Q: The target is a STAS domain-containing protein from Piscirickettsiaceae: MNNFHAIHSGDTLTITLPRSFNMASYEAFNTAYQAGKGTTEYYVLDFAQTHHLDSAALGLLLLLREHLDGQGQRIKLINLSESVERTLHTAQFQTLFDIPELSTQV

The starting antibody Fv is: VH: QVQLRESGPGLVKPSQTLSLTCTVSGDSSSITNYNWNWIRQRPGRGLEWIGYILPSGSTRYNPSLRSRIAISLETAKNQLSLRLSSVSAADTAIYYCAREVLVEISDGLYFFLDFWGQGTLVTVSS VL: DIQMTQSPSSLSASVGDRVTITCRASHNIDNSLNWYQQKPGKAPKLLIYAASNLASGVPSRFSGSGSRTDFTLTISSLQPEDFAAYYCQQELNAPFTFGQGTRLEIK

Predicted starting complex, target first:
Amino acid sequence: MNNFHAIHSGDTLTITLPRSFNMASYEAFNTAYQAGKGTTEYYVLDFAQTHHLDSAALGLLLLLREHLDGQGQRIKLINLSESVERTLHTAQFQTLFDIPELSTQV
Amino acid sequence: QVQLRESGPGLVKPSQTLSLTCTVSGDSSSITNYNWNWIRQRPGRGLEWIGYILPSGSTRYNPSLRSRIAISLETAKNQLSLRLSSVSAADTAIYYCAREVLVEISDGLYFFLDFWGQGTLVTVSS
Amino acid sequence: DIQMTQSPSSLSASVGDRVTITCRASHNIDNSLNWYQQKPGKAPKLLIYAASNLASGVPSRFSGSGSRTDFTLTISSLQPEDFAAYYCQQELNAPFTFGQGTRLEIK
Repeated sequence: MNNFHAIHSGDTLTITLPRSFNMASYEAFNTAYQAGKGTTEYYVLDFAQTHHLDSAALGLLLLLREHLDGQGQRIKLINLSESVERTLHTAQFQTLFDIPELSTQV
Repeated sequence: QVQLRESGPGLVKPSQTLSLTCTVSGDSSSITNYNWNWIRQRPGRGLEWIGYILPSGSTRYNPSLRSRIAISLETAKNQLSLRLSSVSAADTAIYYCAREVLVEISDGLYFFLDFWGQGTLVTVSS
Repeated sequence: DIQMTQSPSSLSASVGDRVTITCRASHNIDNSLNWYQQKPGKAPKLLIYAASNLASGVPSRFSGSGSRTDFTLTISSLQPEDFAAYYCQQELNAPFTFGQGTRLEIK
């Protein structure tokens, strides 16, 4: 069962993503962010439970971005695991969304 | 075909900094297209992951070595580097660089190290 | 840190034998496990990725199985060139730890 939910707070919609964010998540994710239409300025995607992505999940992130007319700065990805962050950076998604840097050299 | 070659001094004195370079050459060899890892193998021991660097310059280090490690890219030279400070005899090892690849299978996206350099021995001794 | 425990540490076998090597993770790593082969004096070589997927150019006598915490590398009929060290590695979370290795020797 997908533990997929959204919380509105002010002008921000926070969506908690499941352990495996993949093609099976398509309808739930789409429904969750469509609920913010007209009232939401910022979207926060919470990856605290998410360990794996597939290419469909990357596509779902791009669909949300397209829903906002390419305004990726309105979408923040938080609580990335090292695996997910490595995947997103490898796909060069750090230029398309608000994604915190992993680290700096010591 | 891609080739990786580690280079650096074979002997380093205790308390000094070990510096290694990995030169990437061959077809499809641009370091900005892949993630890169350093791994070492101490005498008679198994493999130990040191850290990685992404094309963006983002790094992740083994916590056991974190305060002593710096990994960087020299994109103009198609090279990556490893610096390990304050070395001791425990840092004597063969050091490898390796290319990291992301691949999709039916249940998701996964990483592995598909090409490794030949390795370079570094001895820490007075 | 995710600990990777291989068993056995060493193994003697004859050409033609079926061999299994196990790797256990201290945490659920789903399928994020790779197997590497290392011959003496050589760099490691990828055998299996994502628990069960055979790397390009690796003979079909090698196979990987398992998920979550318990994983197995199987060689169905040993060949002379298979006598080497074998390492599992988890790639889910840093540090990307290796098992301690299994040395496979000719009997």

A: Every structure and binding outcome here is a computed prediction, not a measurement.

Q: Numbering each chain sequentially, with H: for heavy, L: for light and no prefix for the target, does H: glutamate 104 to aspartate make a stronger binder or a weaker one?

A: A stronger one, by prediction. In CDR-H3, H:Glu104 lies against Ser55 and hydrogen-bonds to its side chain and backbone, but sits near the negatively charged Asp54. The shorter aspartate keeps a hydrogen bond to Ser55 without that close approach. Easing the repulsion probably outweighs the lost contacts, which include the packing of H:Glu100 against Arg86. This becomes the best design so far.

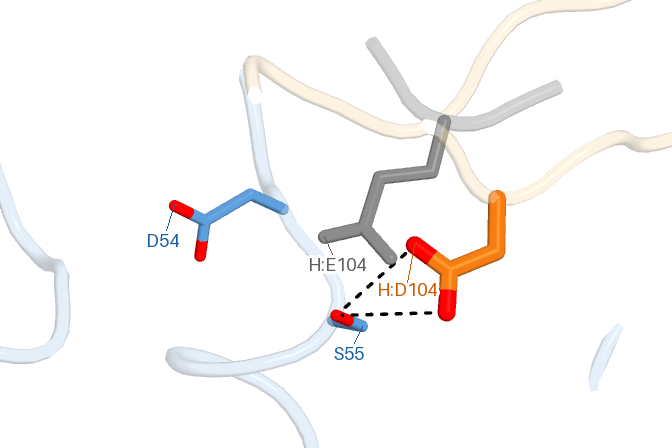
H: glutamate 104 to aspartate, with the old side chain gray, the new one orange and the target's Asp54 and Ser55 blue. Here and below, any dashes link polar atoms that lie close in one sampled model; the discussion ignores those that don't recur across predictions.

Q: How does H: proline 55 to glutamine rate on that design?

A: Most likely neutral for predicted binding. H:Pro55, in CDR-H2, has no lasting contact with the target. Glutamine grazes Thr90 and Gln92, while H:Leu54 settles against Arg86 and H:Ser56 gains a hydrogen bond to His89. These additions bring no clear advantage, so proline stays.

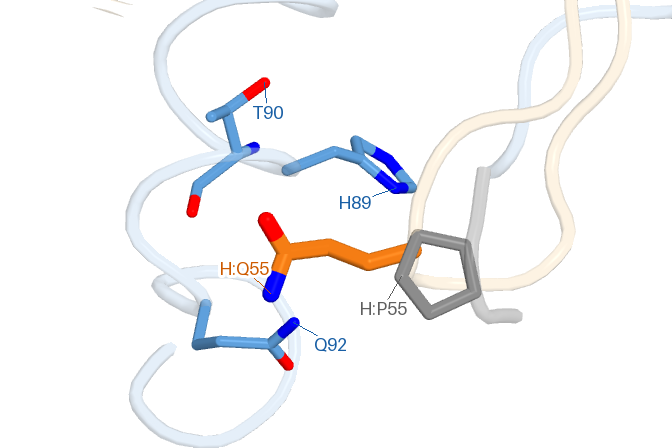
H: proline 55 to glutamine, near the target's His89, Thr90 and Gln92.

Q: Take H: tyrosine 61 to isoleucine, L: leucine 92 to alanine, L: asparagine 93 to aspartate and L: phenylalanine 96 to isoleucine together. Does this mutant hold on as well?

A: Yes, and even better in the model, so all four carry forward. In CDR-H2, H:Ile61 gives up tyrosine's contact with Val106. In CDR-L3, L:Ala92 brushes Glu82, Ser83 and Arg86 where leucine brushed His52 and Ser83. L:Asp93 turns a light contact with Glu82 into a meeting of like charges, and L:Ile96 only skims Arg86, which phenylalanine lay against.

Elsewhere, H:Arg60 loses its salt bridge to Glu82 and H:Leu109 its contact with Thr87, but Glu82 gains a hydrogen bond from H:Tyr52 and packing from L:Ala94. The smaller side chains may let the loops settle around Glu82, though this mutant alone cannot credit any one mutation.

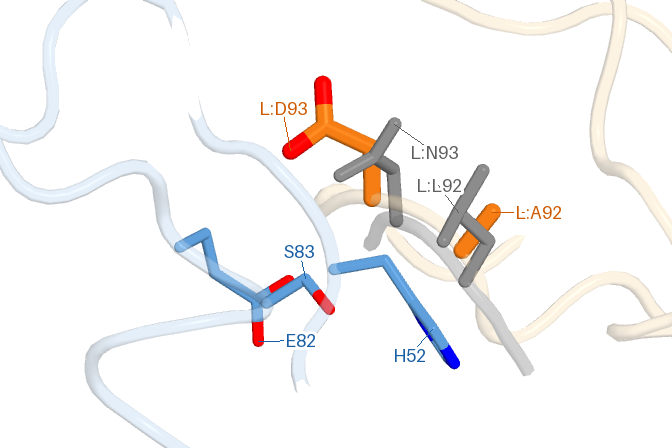
L: leucine 92 to alanine and L: asparagine 93 to aspartate, with the target's His52, Glu82 and Ser83.

Q: Is H: arginine 60 to glycine likely to harm binding?

A: Yes, the predicted harm is large. H:Arg60 reaches from CDR-H2 to rest against Glu82 and Leu102, and with glycine the antibody cannot be placed reliably. Losing a long, positive side chain beside an acidic patch is a plausible cause, as is a floppier backbone. Arginine stays.

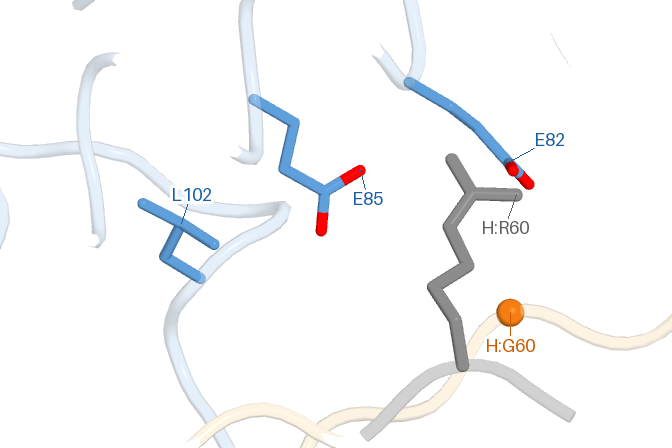
H: arginine 60 to glycine, with the target's Glu82, Glu85 and Leu102.

Q: True or false: L: alanine 94 to serine would boost affinity.

A: False; predicted affinity falls sharply, and alanine is retained. L:Ala94, in CDR-L3, nestles against Glu82 and hydrogen-bonds to it through its backbone. Serine keeps the packing but loses the bond. Its extra hydroxyl may disturb a close fit, although the visible change is small for such a drop.

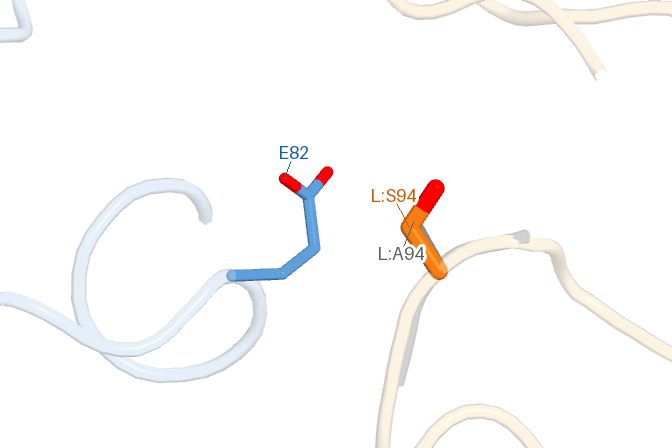
L: alanine 94 to serine, beside the target's Glu82.

Q: Does H: glutamate 100 to isoleucine make a weaker binder?

A: Yes, far weaker by prediction. H:Glu100, in CDR-H3, forms a salt bridge with Arg86, which a hydrophobic isoleucine cannot do. The mutant yields no trustworthy arrangement of the complex, suggesting that this charge pair is an anchor. Glutamate stays.

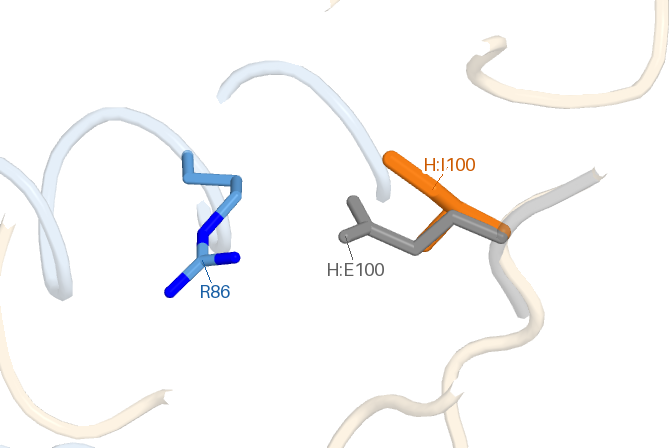
H: glutamate 100 to isoleucine, laid onto the earlier design's pose beside the target's Arg86.

Q: Combine H: aspartate 104 to isoleucine, H: tyrosine 110 to arginine, H: phenylalanine 111 to tyrosine and L: alanine 92 to aspartate. Is that stronger or weaker than the best design so far?

A: Much weaker, as computed, and none is kept. Beforehand, H:Asp104 hydrogen-bonds to Ser55, H:Tyr110 leans on His52, H:Phe111 covers Arg86, Thr87 and Thr90, and L:Ala92 sits lightly by Glu82. The mutant's placement is too uncertain to read new contacts. A lost hydrogen bond, altered aromatic packing or another acid near Glu82 could each contribute.

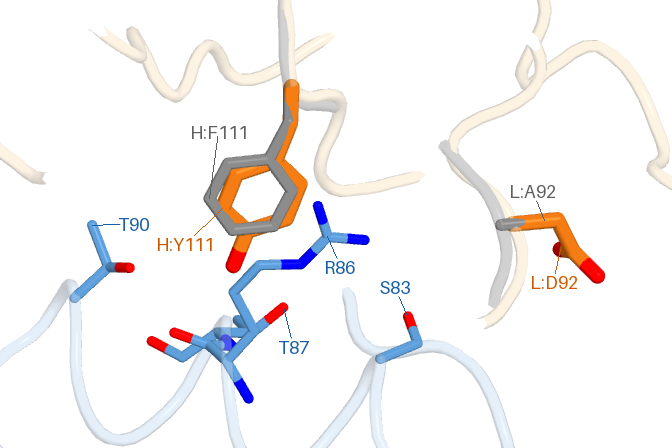
H: phenylalanine 111 to tyrosine and L: alanine 92 to aspartate, laid onto the earlier design's pose with the target's Ser83, Arg86, Thr87 and Thr90.

Q: How would you rate L: alanine 92 to leucine?

A: Most likely harmful to predicted binding. The restored leucine still brushes Glu82 and Ser83 but loses alanine's light touch on Arg86, while H:Ser56 gains packing against His89. This isolates one of the four mutations adopted together and suggests that a small side chain fits better here. Alanine stays.

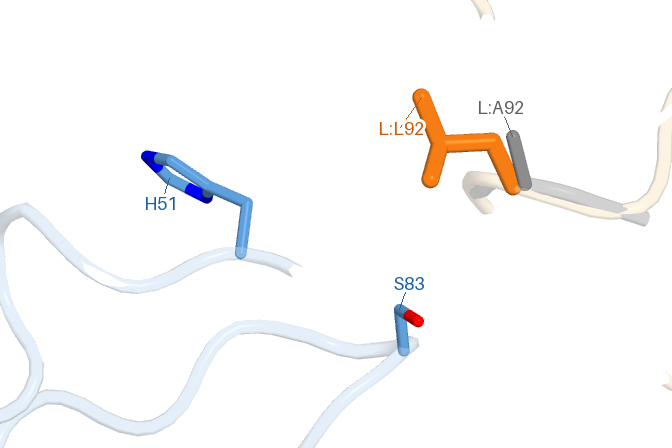
L: alanine 92 to leucine, with the target's His51 and Ser83.

Q: With H: phenylalanine 111 to isoleucine, does the antibody hold on as well as before?

A: No, it is predicted to hold on far less well. The ring of H:Phe111, in CDR-H3, spans Arg86, Thr87 and Thr90 on a target helix, and isoleucine leaves no dependable docking. Hydrophobicity alone seems insufficient: a branched side chain probably cannot replace the broad, flat face. Phenylalanine is retained.

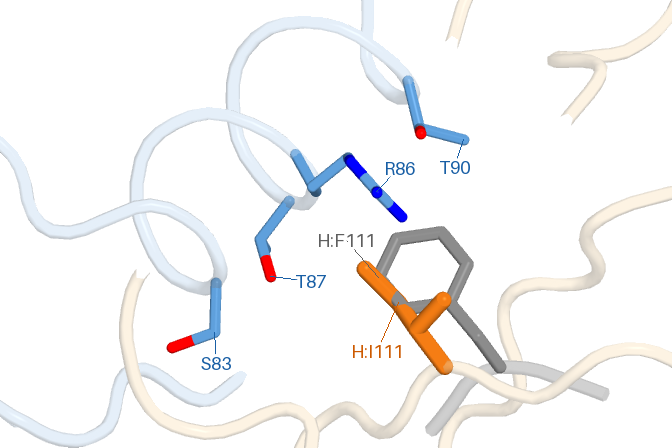
H: phenylalanine 111 to isoleucine, with the target's Ser83, Arg86, Thr87 and Thr90.

Q: Is H: proline 55 to glutamine likely to be harmful on the present background?

A: No, it is predicted to help, and it joins the best design so far. Proline here just reaches Gln92; glutamine also grazes His89 and Thr90, and H:Ser56 comes to rest against His89. Replacing rigid proline may let CDR-H2 adjust, but these light contacts do not fully explain the gain. The same mutation was neutral earlier, so its value appears to depend on the surrounding sequence.

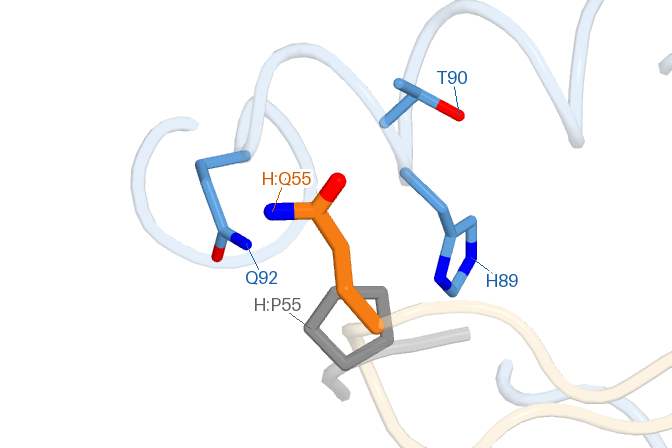
H: proline 55 to glutamine, with the target's His89, Thr90 and Gln92.

Q: True or false: affinity would rise with H: leucine 54 to valine, H: serine 58 to aspartate, H: arginine 60 to glutamate and H: leucine 109 to asparagine.

A: False; computed affinity goes down, and the antibody docks differently. H:Val54 meets Gln49 instead of Arg86 and His89. H:Asp58 trades Leu102 for His5 and Thr16. H:Glu60 merely skims Asn3, whereas arginine lay against Glu82 and Val106 and formed a salt bridge with Glu85. H:Asn109 leaves His52, Leu53, Asp54 and Leu58 to hydrogen-bond with Thr50, His51 and Ser81. A more acidic CDR-H2 may be repelled by Glu82 and Glu85, but the effects cannot be separated. None carries forward.

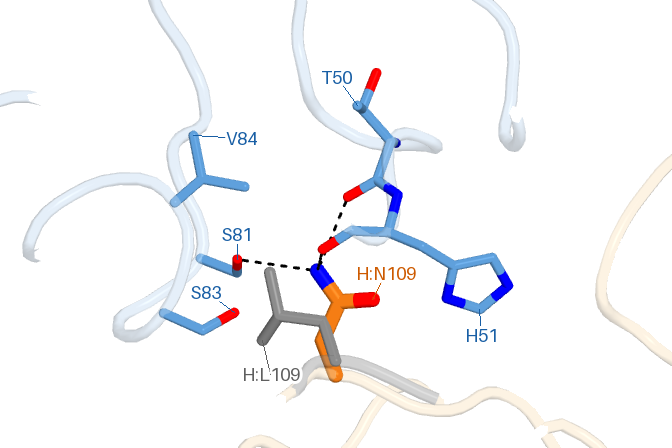
H: leucine 109 to asparagine, with the old binder laid onto the new pose near the target's Thr50, His51 and Ser81.

Q: Does H: leucine 113 to phenylalanine weaken binding?

A: No, predicted binding is about the same. Neither side chain at this CDR-H3 position makes sustained contact with the target, which probably explains the indifference. Leucine stays.

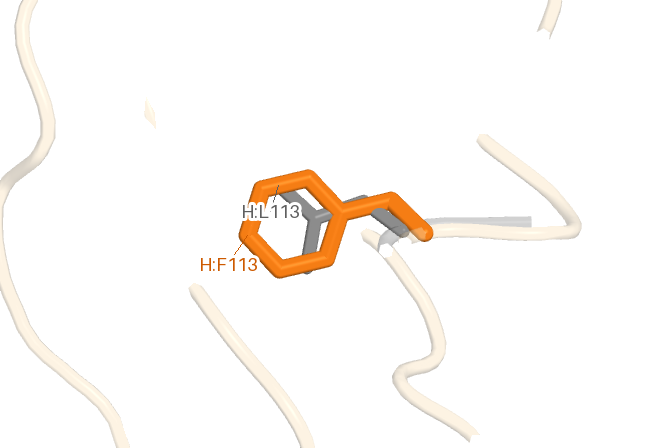
H: leucine 113 to phenylalanine, with no target residue close enough to draw.

Q: Consider H: leucine 54 to phenylalanine, H: isoleucine 61 to leucine, H: aspartate 104 to glutamate and H: phenylalanine 111 to proline. Stronger or weaker?

A: Far weaker in the prediction, so all are dropped. H:Phe54 keeps leucine's contacts with Arg86 and His89, while H:Leu61 loses faint ones with Thr104 and Val106. H:Glu104 hydrogen-bonds to Ser55 but again crowds Asp54 with like charge. H:Pro111 retains Arg86 and abandons Thr87 and Thr90.

Elsewhere, CDR-H2 loses packing against Glu82 and Leu102, although H:Gln55 gains a hydrogen bond to the Thr90 backbone and H:Leu102 meets Thr87. The earlier single mutants make H:Pro111 and H:Glu104 reasonable suspects, without settling the blame.

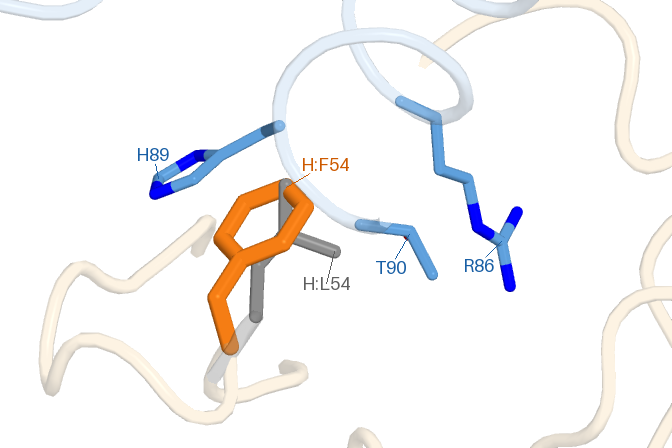
H: leucine 54 to phenylalanine, with the target's Arg86, His89 and Thr90.

Q: How does H: leucine 109 to lysine rate?

A: Most likely very harmful, according to the model. H:Leu109, in CDR-H3, lies against Asp54 and Leu58, and its backbone hydrogen-bonds to His52 and Leu53. Lysine loses the His52 bond, keeps the rest, and adds a hydrogen bond to Ser55 and packing with Ser55 and Thr87. Partly burying a charge beside Leu58 may cost more than those contacts return, even with Asp54 nearby. Leucine stays.

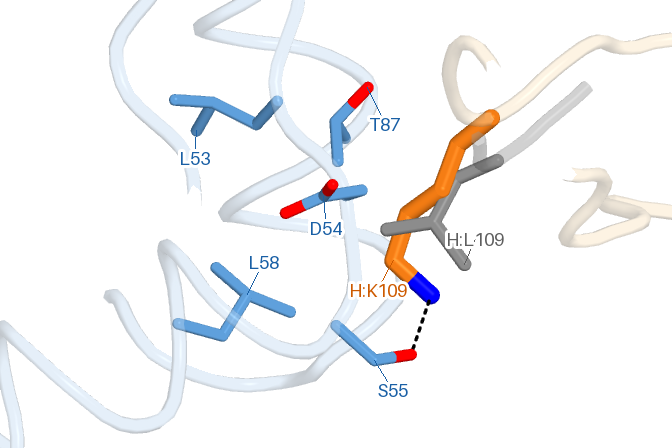
H: leucine 109 to lysine, with the target's Leu53, Asp54, Ser55, Leu58 and Thr87.

Q: Does the H: serine 56 to glycine mutant hold on as well?

A: No, it is expected to hold on less well, so serine is kept. H:Ser56, in CDR-H2, rests against His89 and hydrogen-bonds to it. Glycine hardly reaches His89, and H:Ser58 also loses contact with Leu102. Serine probably both engages the histidine and steadies the loop.

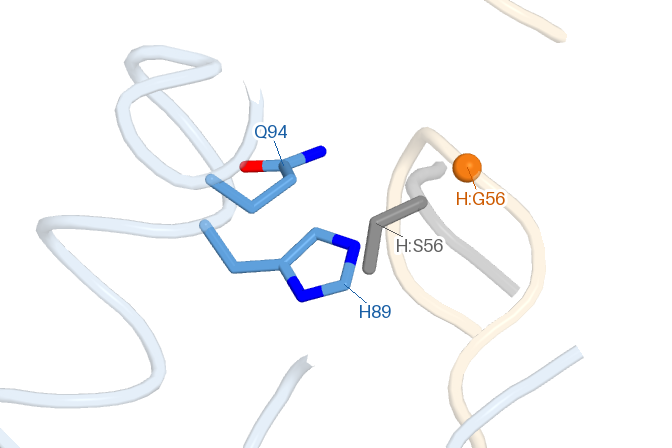
H: serine 56 to glycine, with the target's His89 and Gln94.

Q: Which design is best overall?

A: The one carrying H:Gln55, H:Ile61, H:Asp104, L:Ala92, L:Asp93 and L:Ile96. It is predicted to bind far better than the start, with a confidently modelled interface.

Its sequence is: VH: QVQLRESGPGLVKPSQTLSLTCTVSGDSSSITNYNWNWIRQRPGRGLEWIGYILQSGSTRINPSLRSRIAISLETAKNQLSLRLSSVSAADTAIYYCAREVLVDISDGLYFFLDFWGQGTLVTVSS VL: DIQMTQSPSSLSASVGDRVTITCRASHNIDNSLNWYQQKPGKAPKLLIYAASNLASGVPSRFSGSGSRTDFTLTISSLQPEDFAAYYCQQEADAPITFGQGTRLEIK

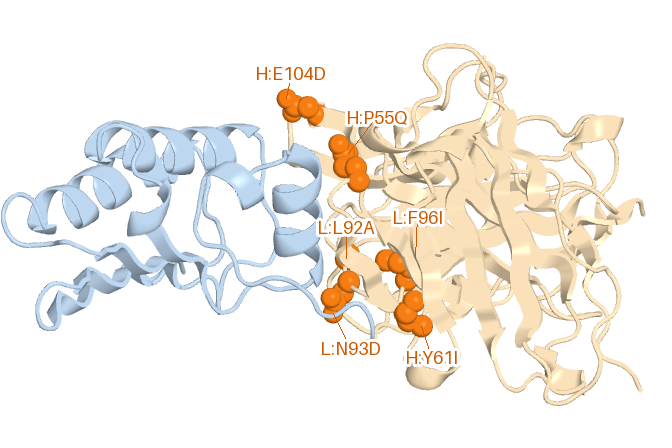
The whole final complex, with the target pale blue, the binder pale orange and the side chains that differ from the start as orange spheres.

Q: What does this target want from a binder?

A: The predictions favor a grip on the target's helical stretch from Glu82 to Thr90. Arg86 pairs with the acids H:Glu100 and L:Glu91, beside the flat ring of H:Phe111. Around Glu82 and Glu85, they favor the positive H:Arg60, hydrogen bonds from H:Tyr52 and the L:Ala94 backbone, and the small side chains of L:Ala92 and L:Ala94. His89 suits the small, polar H:Ser56, with H:Gln55 helping in this background. At the neighboring patch from His52 to Leu58, they favor hydrophobic H:Leu109 with its backbone hydrogen bonds, and H:Asp104 over the longer glutamate.

They argue against removing the charges of H:Arg60 or H:Glu100, replacing the ring of H:Phe111, enlarging either CDR-L3 alanine, trimming H:Ser56 to glycine or putting lysine in place of H:Leu109. Extra contacts alone do not ensure better predicted binding.